# Changing a minibinder against a Phytophthora cactorum beta-propeller

The target is a TolB-like six-bladed beta-propeller from Phytophthora cactorum, possibly one domain of a larger protein.

Target sequence: MNNESDAVLYAGDPGSGNERLSARFINANAIALNPDDDLFILDGRQRKILKITGDNTSTFASFNTLSEYLNDITVDFSGNVYLTDGQSNSIFKMDSFGNISTFVYINKSDGAQFNPVGVAVDSADNVYTTDWNRVLKFTQNGTMTVVAGTETYGYADGVGEAAVFCLPKSLTVGSDGDLYVADTYNNCIRKISLTTNAVTT

Starting binder sequence: MKEQREITPEEALEVLQDFADNEDEEVLIDIWLDEDGRAVIEYEGVEYILLASSKQAAMLVDIAQNMGFSDVQDFIEQARLVFEL

Structure prediction before any mutation:
Amino acid sequence: MNNESDAVLYAGDPGSGNERLSARFINANAIALNPDDDLFILDGRQRKILKITGDNTSTFASFNTLSEYLNDITVDFSGNVYLTDGQSNSIFKMDSFGNISTFVYINKSDGAQFNPVGVAVDSADNVYTTDWNRVLKFTQNGTMTVVAGTETYGYADGVGEAAVFCLPKSLTVGSDGDLYVADTYNNCIRKISLTTNAVTT
Amino acid sequence: MKEQREITPEEALEVLQDFADNEDEEVLIDIWLDEDGRAVIEYEGVEYILLASSKQAAMLVDIAQNMGFSDVQDFIEQARLVFEL
Repeated sequence: MNNESDAVLYAGDPGSGNERLSARFINANAIALNPDDDLFILDGRQRKILKITGDNTSTFASFNTLSEYLNDITVDFSGNVYLTDGQSNSIFKMDSFGNISTFVYINKSDGAQFNPVGVAVDSADNVYTTDWNRVLKFTQNGTMTVVAGTETYGYADGVGEAAVFCLPKSLTVGSDGDLYVADTYNNCIRKISLTTNAVTT
Repeated sequence: MKEQREITPEEALEVLQDFADNEDEEVLIDIWLDEDGRAVIEYEGVEYILLASSKQAAMLVDIAQNMGFSDVQDFIEQARLVFEL
């Protein structure tokens, strides 16, 4: 393959279809890859998650009972799909058998409600999300911890709550095992050491 | 063309609080970015143009699109925090 930086069409064509180059999306909001390089696409207007395996596109799931405005999608190593919904204050989990459940729901008694936007999963199946100006971690047994950030908007590097973000909207776990956060309204990428919770730019 | 007024962040909080206190369930509020990147709040036939930085305007509209107005007091608190930025 040529080592060129030009963007090329990978999938989609306006309209509907099931083959990769003839696949059609209405409103592709977010994507994720599983370990087998299958591509999962969140299409909120169709209320579908599409899956591309090689040259084939299929409907992985339909979610007519969930919001069409889900924020983000990620896939763990076992093929479970996680979806964030700020409007229902929830993270949903869809297992490899097609079962959908609420992974996290938080109804805060004070302050702003839980607002998950970005979502990522590490190799130990811990789920990370952005919640306003914080990054949260959830274990599969339901333990929640604050990785970094505070209630305030701004910018500061530091460990845990010494770090400040400005409405970060996306994150991913890198191959190094650390978390990379798109700190949207600071126009930068932040790195979080998941062993120390130290945030750097 | 609708009536337009330029408002400060403090006045915008008052407009939002007036909406929160409005008992008429048919009354609506909306917010968007205009072509100049300013936040516009439409309420009771008036378009209120927010006098704030482009960053504050974009953040406020983003927050409104994500959380909506079903919890107006939470939105007002987030707006207040954005205006302190």

Every structure and outcome here reflects a computer prediction of the interface, and none is a laboratory measurement.

## A58D/Q78F

Q: After the A58D/Q78F changes, does predicted binding to the target go down?

A: Yes, it goes down. In helix 3 of the binder, Q78 lies against target W132 and hydrogen-bonds to target Y153. F78 keeps W132 and reaches A112, but its ring cannot make that bond. Binder position 58, in helix 2, only grazes target Y185 as either residue. The pose shifts, and binder N66 loses its bond to target N115. The missing bonds may matter, but neither change can be blamed alone. The starting sequence remains the parent.

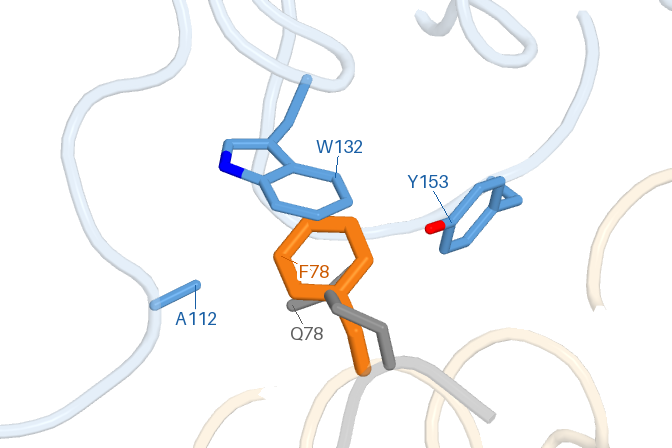
Q78F near target A112, W132 and Y153, with the old side chain gray, the new one orange and target residues blue. In every panel, a dashed line is a polar contact in that particular model; the description keeps to bonds found in a majority of the models.

## M59I

Q: Were the binder to carry M59I, how would it fare against the parent sequence?

A: Likely better. In helix 2, M59 rests on target Y153, C166 and Y185, while I59 keeps only the tyrosines. The binder resettles, bringing its M67 against target N115 and its F69 against target W132, while N66 loses its bond to N115. The losing A58D/Q78F variant shows these side effects too, so they cannot explain the gain alone. Perhaps the compact, stiffer isoleucine fits the aromatic rings better. M59I is carried forward.

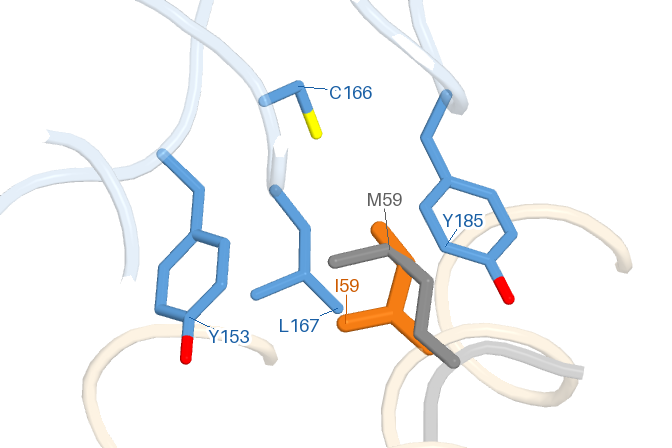
M59I beside target Y153, C166, L167 and Y185.

## Q78G

Q: Is this binder improved by Q78G?

A: It appears not; predicted binding worsens sharply. In the parent sequence, Q78 packs against target A112 and W132 and hydrogen-bonds to Y153. Glycine leaves only a faint contact with Y153, and in the shifted pose binder M67 replaces I63 against target L167. Losing packing and a hydrogen bond together probably explains the drop, and glycine may also loosen helix 3. Q78 stays.

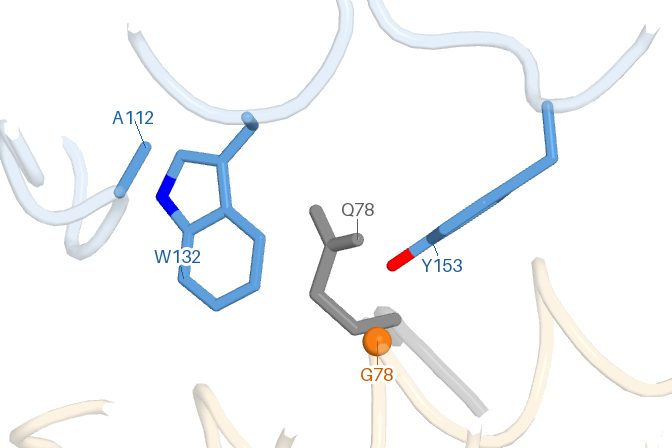
Q78G with target A112, W132 and Y153.

## I59L

Q: With I59L, does the predicted affinity fall?

A: Yes, it falls. Binder L59 keeps target Y153 and Y185 and adds C166 and L167. As the pose moves, binder I63 trades L167 for Y153, and binder G68 and S70 form hydrogen bonds to target Q113. These extra contacts do not translate into a better result. Since isoleucine beats both leucine and methionine, its branching close to the backbone may suit this spot. The parent keeps I59.

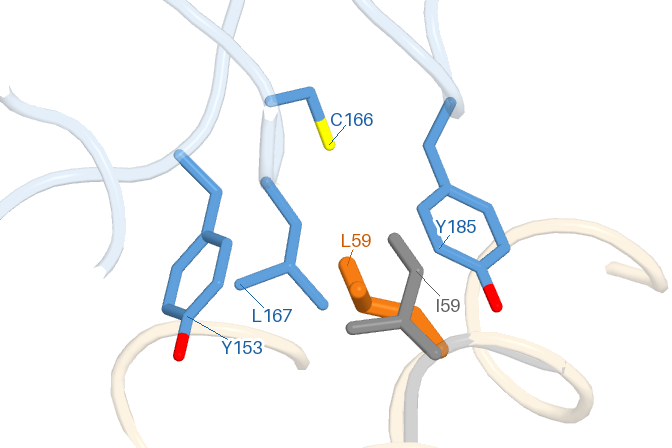
I59L among target Y153, C166, L167 and Y185.

## D62W

Q: How would a binder carrying D62W compare with the parent sequence?

A: Likely far worse. D62, in helix 2 of the binder, forms a salt bridge with target K169 and both hydrogen-bonds to and leans on Y185. The variant has no reliable predicted pose, so its contacts cannot be described. Tryptophan removes the negative charge that complements the lysine and adds considerable bulk, and either could be responsible. The change is dropped.

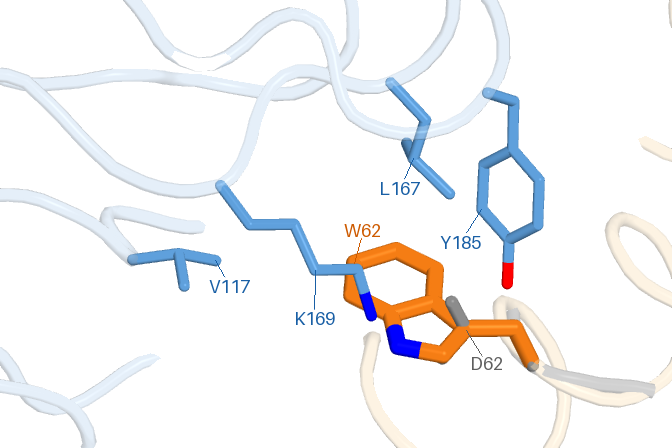
D62W near target V117, L167, K169 and Y185, with the variant laid onto the parent's pose.

## D74M

Q: Does D74M improve the binder?

A: It appears not; predicted binding is about the same. D74, in helix 3, sits against target G111 and hydrogen-bonds to its backbone. Methionine gives this up and lies along target A112 and Q113 instead. The pose shifts, and binder I63, M67 and F69 lose their packing with target L167, N115 and W132, respectively. The new contacts may offset the losses, or the bond to G111 may contribute little. The parent is unchanged.

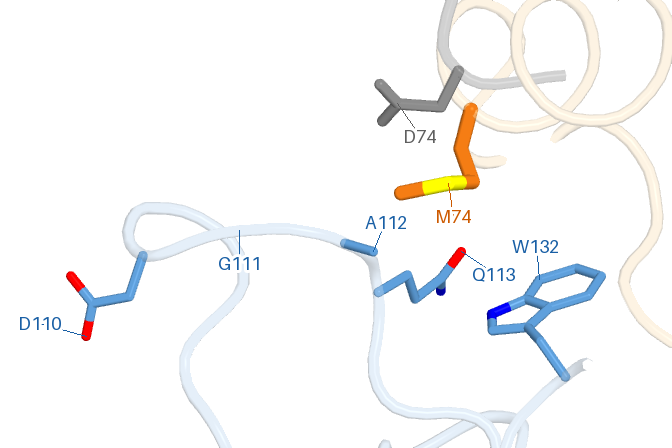
D74M beside target D110, G111, A112, Q113 and W132.

## I63Y

Q: After I63Y, is binding predicted to weaken?

A: Yes, by a lot. Binder I63, in helix 2, nestles against target W132 and L167, a hydrophobic patch well suited to an aliphatic side chain. With tyrosine, the binder cannot be placed with any confidence. A plausible reading is that the long, rigid ring and its polar tip do not fit the space. I63 is retained.

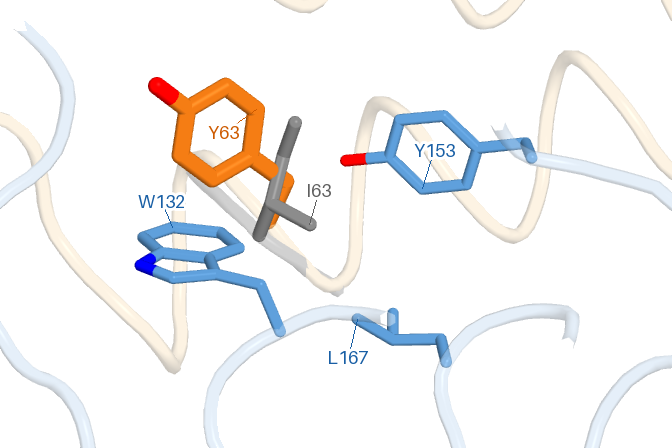
I63Y with target W132, Y153 and L167.

## A58L

Q: If the binder carried A58L, how would it stand relative to the parent sequence?

A: Likely on par. Leucine, like alanine, only brushes target Y185, so the added hydrophobic surface finds little to cover. The pose adjusts: binder G68 bonds to the backbone of target Q113, binder S70 meets target K108 and D110, and binder I63 leaves L167. Position 58 seems to lie at the rim of the interface. A58L is not kept.

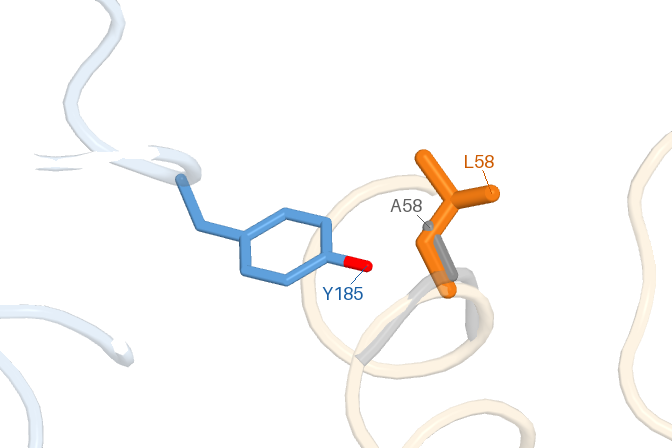
A58L next to target Y185.

## K55V

Q: Is the binder any better with K55V?

A: It appears not; the prediction hardly moves. K55, in helix 2, lies along target Y185 and hydrogen-bonds to its backbone and to N186. The short, nonpolar valine makes neither bond and scarcely reaches Y185, while a shift in pose brings binder M67 onto target L167. The lysine's bonds may be worth little, as is common when water competes for the same partners. The parent keeps K55.

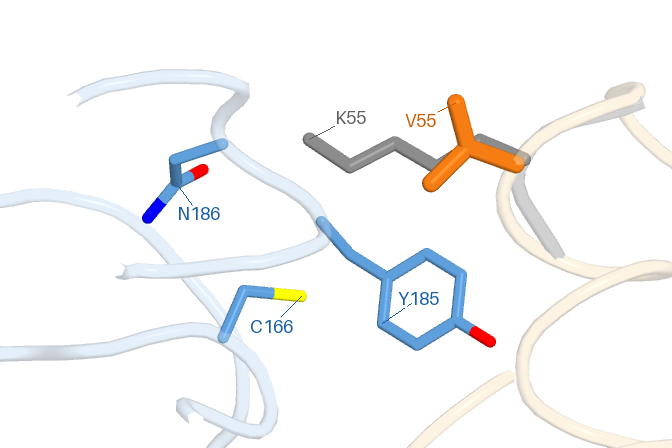
K55V near target C166, Y185 and N186.

## N66F/Q78L

Q: Does predicted binding drop after N66F/Q78L?

A: Yes, steeply. In the parent sequence, N66 of helix 2 makes only glancing contact with target N115 and K169, while Q78 meets target A112, W132 and Y153. The variant yields no dependable pose. Phenylalanine may crowd a polar spot, and leucine cannot hydrogen-bond to Y153, but the two effects cannot be separated. Both changes are discarded.

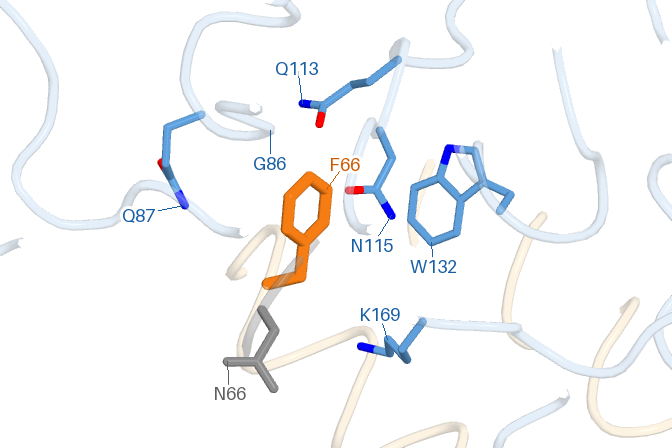
N66F with target G86, Q87, Q113, N115, W132 and K169.

## D62M

Q: Were the binder given D62M, how would it do against the parent sequence?

A: Likely far worse. Methionine cannot reproduce the salt bridge from binder D62 to target K169, and it is a poor substitute in the hydrogen bond to Y185. As with tryptophan, no trustworthy pose emerges. Because a slimmer, flexible side chain also fails, the loss of the carboxylate is a likelier cause than bulk alone. D62 stays.

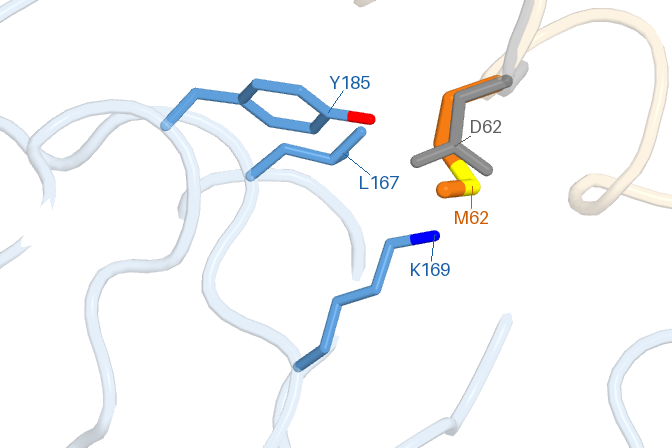
D62M near target L167, K169 and Y185, with the variant laid onto the parent's pose.

## M67Y

Q: Is this binder improved by M67Y?

A: It appears so; predicted binding strengthens. M67, in helix 2, packs against target N115 and W132. Tyrosine keeps both and, with a shift in pose, also reaches L167. Its broad ring plausibly suits a surface where a tryptophan lies beside a polar residue. Unlike position 63, a helical turn away, this position seems to have room for it. M67Y joins M59I in the parent sequence.

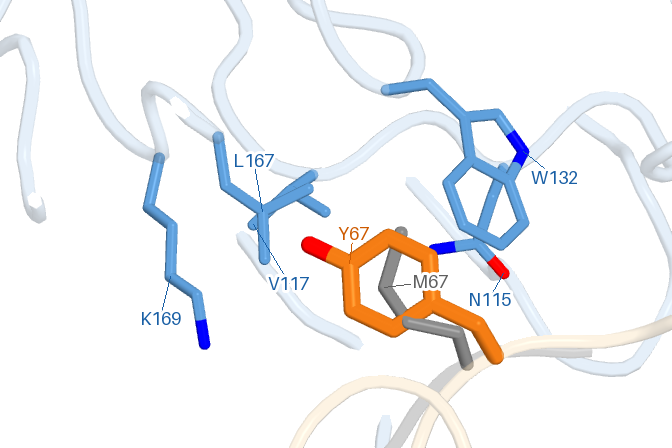
M67Y among target N115, V117, W132, L167 and K169.

## V82P/L85E

Q: With V82P/L85E, does the expected affinity go down?

A: Yes, a long way. Binder V82 in helix 3 and L85 at the chain's end both cover target Y153, and L85 also meets C166. P82 hardly reaches Y153, and E85 makes no lasting target contact. Binder A58 moves against target Y185, but K55 loses its bond to that residue's backbone, and I63 and Y67 leave target L167. Proline may distort the helix and glutamate is ill suited to hydrophobic packing, though their shares are unknown. Neither is kept.

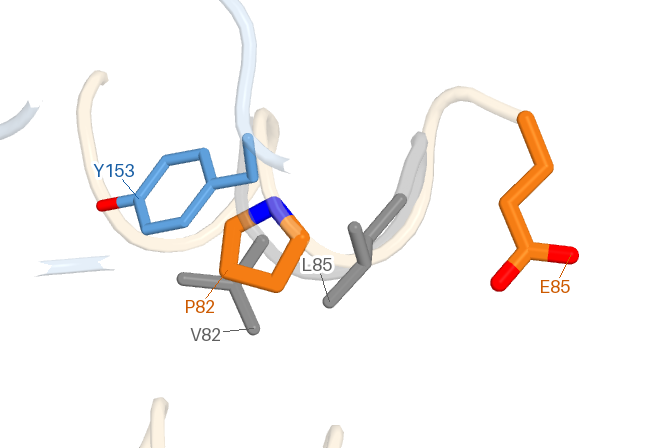
V82P/L85E near target Y153, with the parent binder laid onto the variant's pose.

## D74R

Q: How would the binder fare with D74R in place of the parent's residue?

A: Likely worse. Arginine gives up the hydrogen bond to the backbone of target G111 and rests on Q113. Binder I63 moves from target L167 to Y153, Y67 loses L167, and F69 loses target W132. D74M loses the same bond at no clear cost in an earlier parent, so the positive charge or greater length may be the problem, though the contacts do not settle it. The change is dropped.

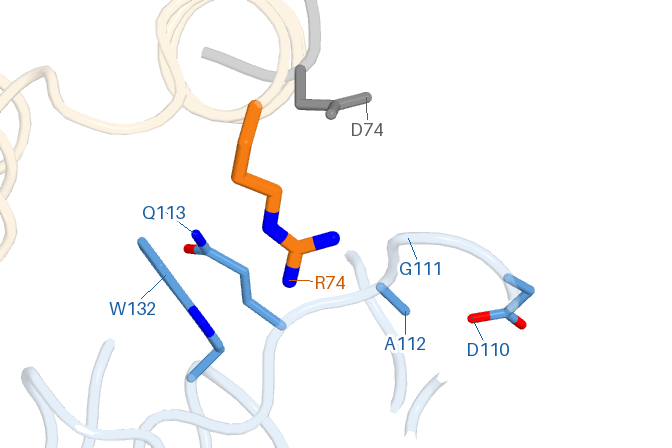
D74R beside target D110, G111, A112, Q113 and W132.

## A58D/D74G

Q: Does A58D/D74G make this a better binder?

A: It appears so; predicted binding improves. Binder D58 still only skims target Y185, and G74 gives up the bond to target G111, staying in light contact with G111 and A112. Binder Y67 and the loop residue D71 now hydrogen-bond to the backbone of target Q113, and Q78 adds packing on Y153. These gains seem to outweigh the loss of I63 and Y67 from target L167 and of F69 from W132. Removing the side chain at 74 may let the target loop settle closer, but neither change is tested alone, so the credit belongs to the pair. Both are carried forward.

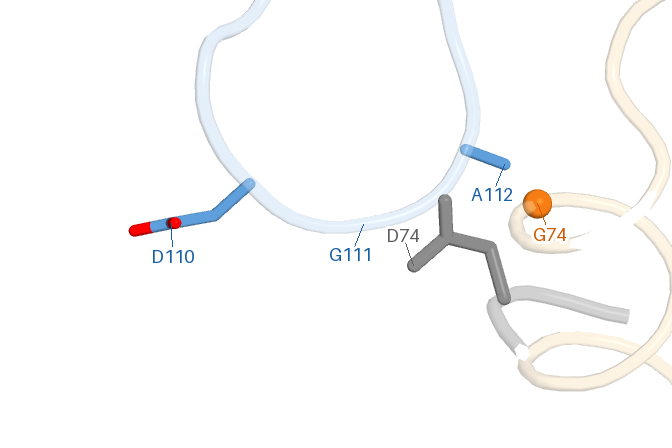
D74G next to target D110, G111 and A112.

## The resulting design

The best design carries A58D/M59I/M67Y/D74G. It is predicted to bind far better than the starting sequence, with a confidently modelled interface.

Final binder sequence: MKEQREITPEEALEVLQDFADNEDEEVLIDIWLDEDGRAVIEYEGVEYILLASSKQADILVDIAQNYGFSDVQGFIEQARLVFEL

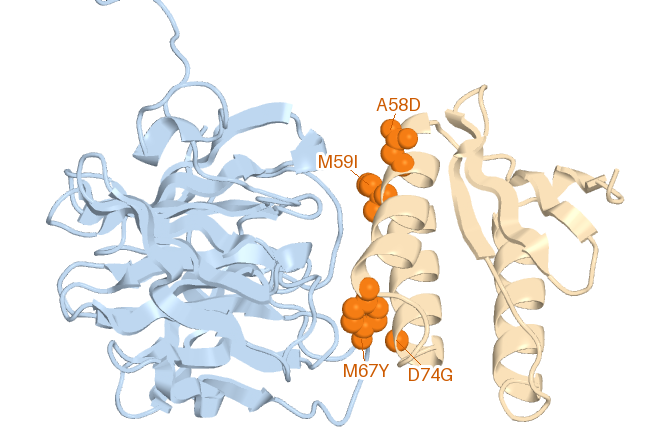
The whole final complex, with the target pale blue, the binder pale orange and the side chains that differ from the start as orange spheres.

## What this target wants from a binder

The predictions favor a binder whose helices 2 and 3 cover target W132, Y153 and Y185, with a few well-placed polar partners. On helix 2, they favor aspartate at 62 to pair with target K169 and Y185, isoleucine at 59 against Y153 and Y185, and isoleucine at 63 against W132. Tyrosine suits position 67, where it packs on target N115 and W132 and, along with binder D71, bonds to the backbone of Q113.

On helix 3 and the tail, the favored arrangement is glutamine at 78, which both packs and hydrogen-bonds, with hydrophobic L81, V82 and L85 around target Y153. Binder positions 55 and 58 look tolerant, and glycine at 74 is supported only together with D58.

The predictions argue most strongly against D62W, D62M, I63Y, Q78G and the pairs N66F/Q78L and V82P/L85E. They also disfavor leucine at 59, arginine at 74 and A58D/Q78F. At this site, shape and charge complementarity appear to matter more than simply adding contacts.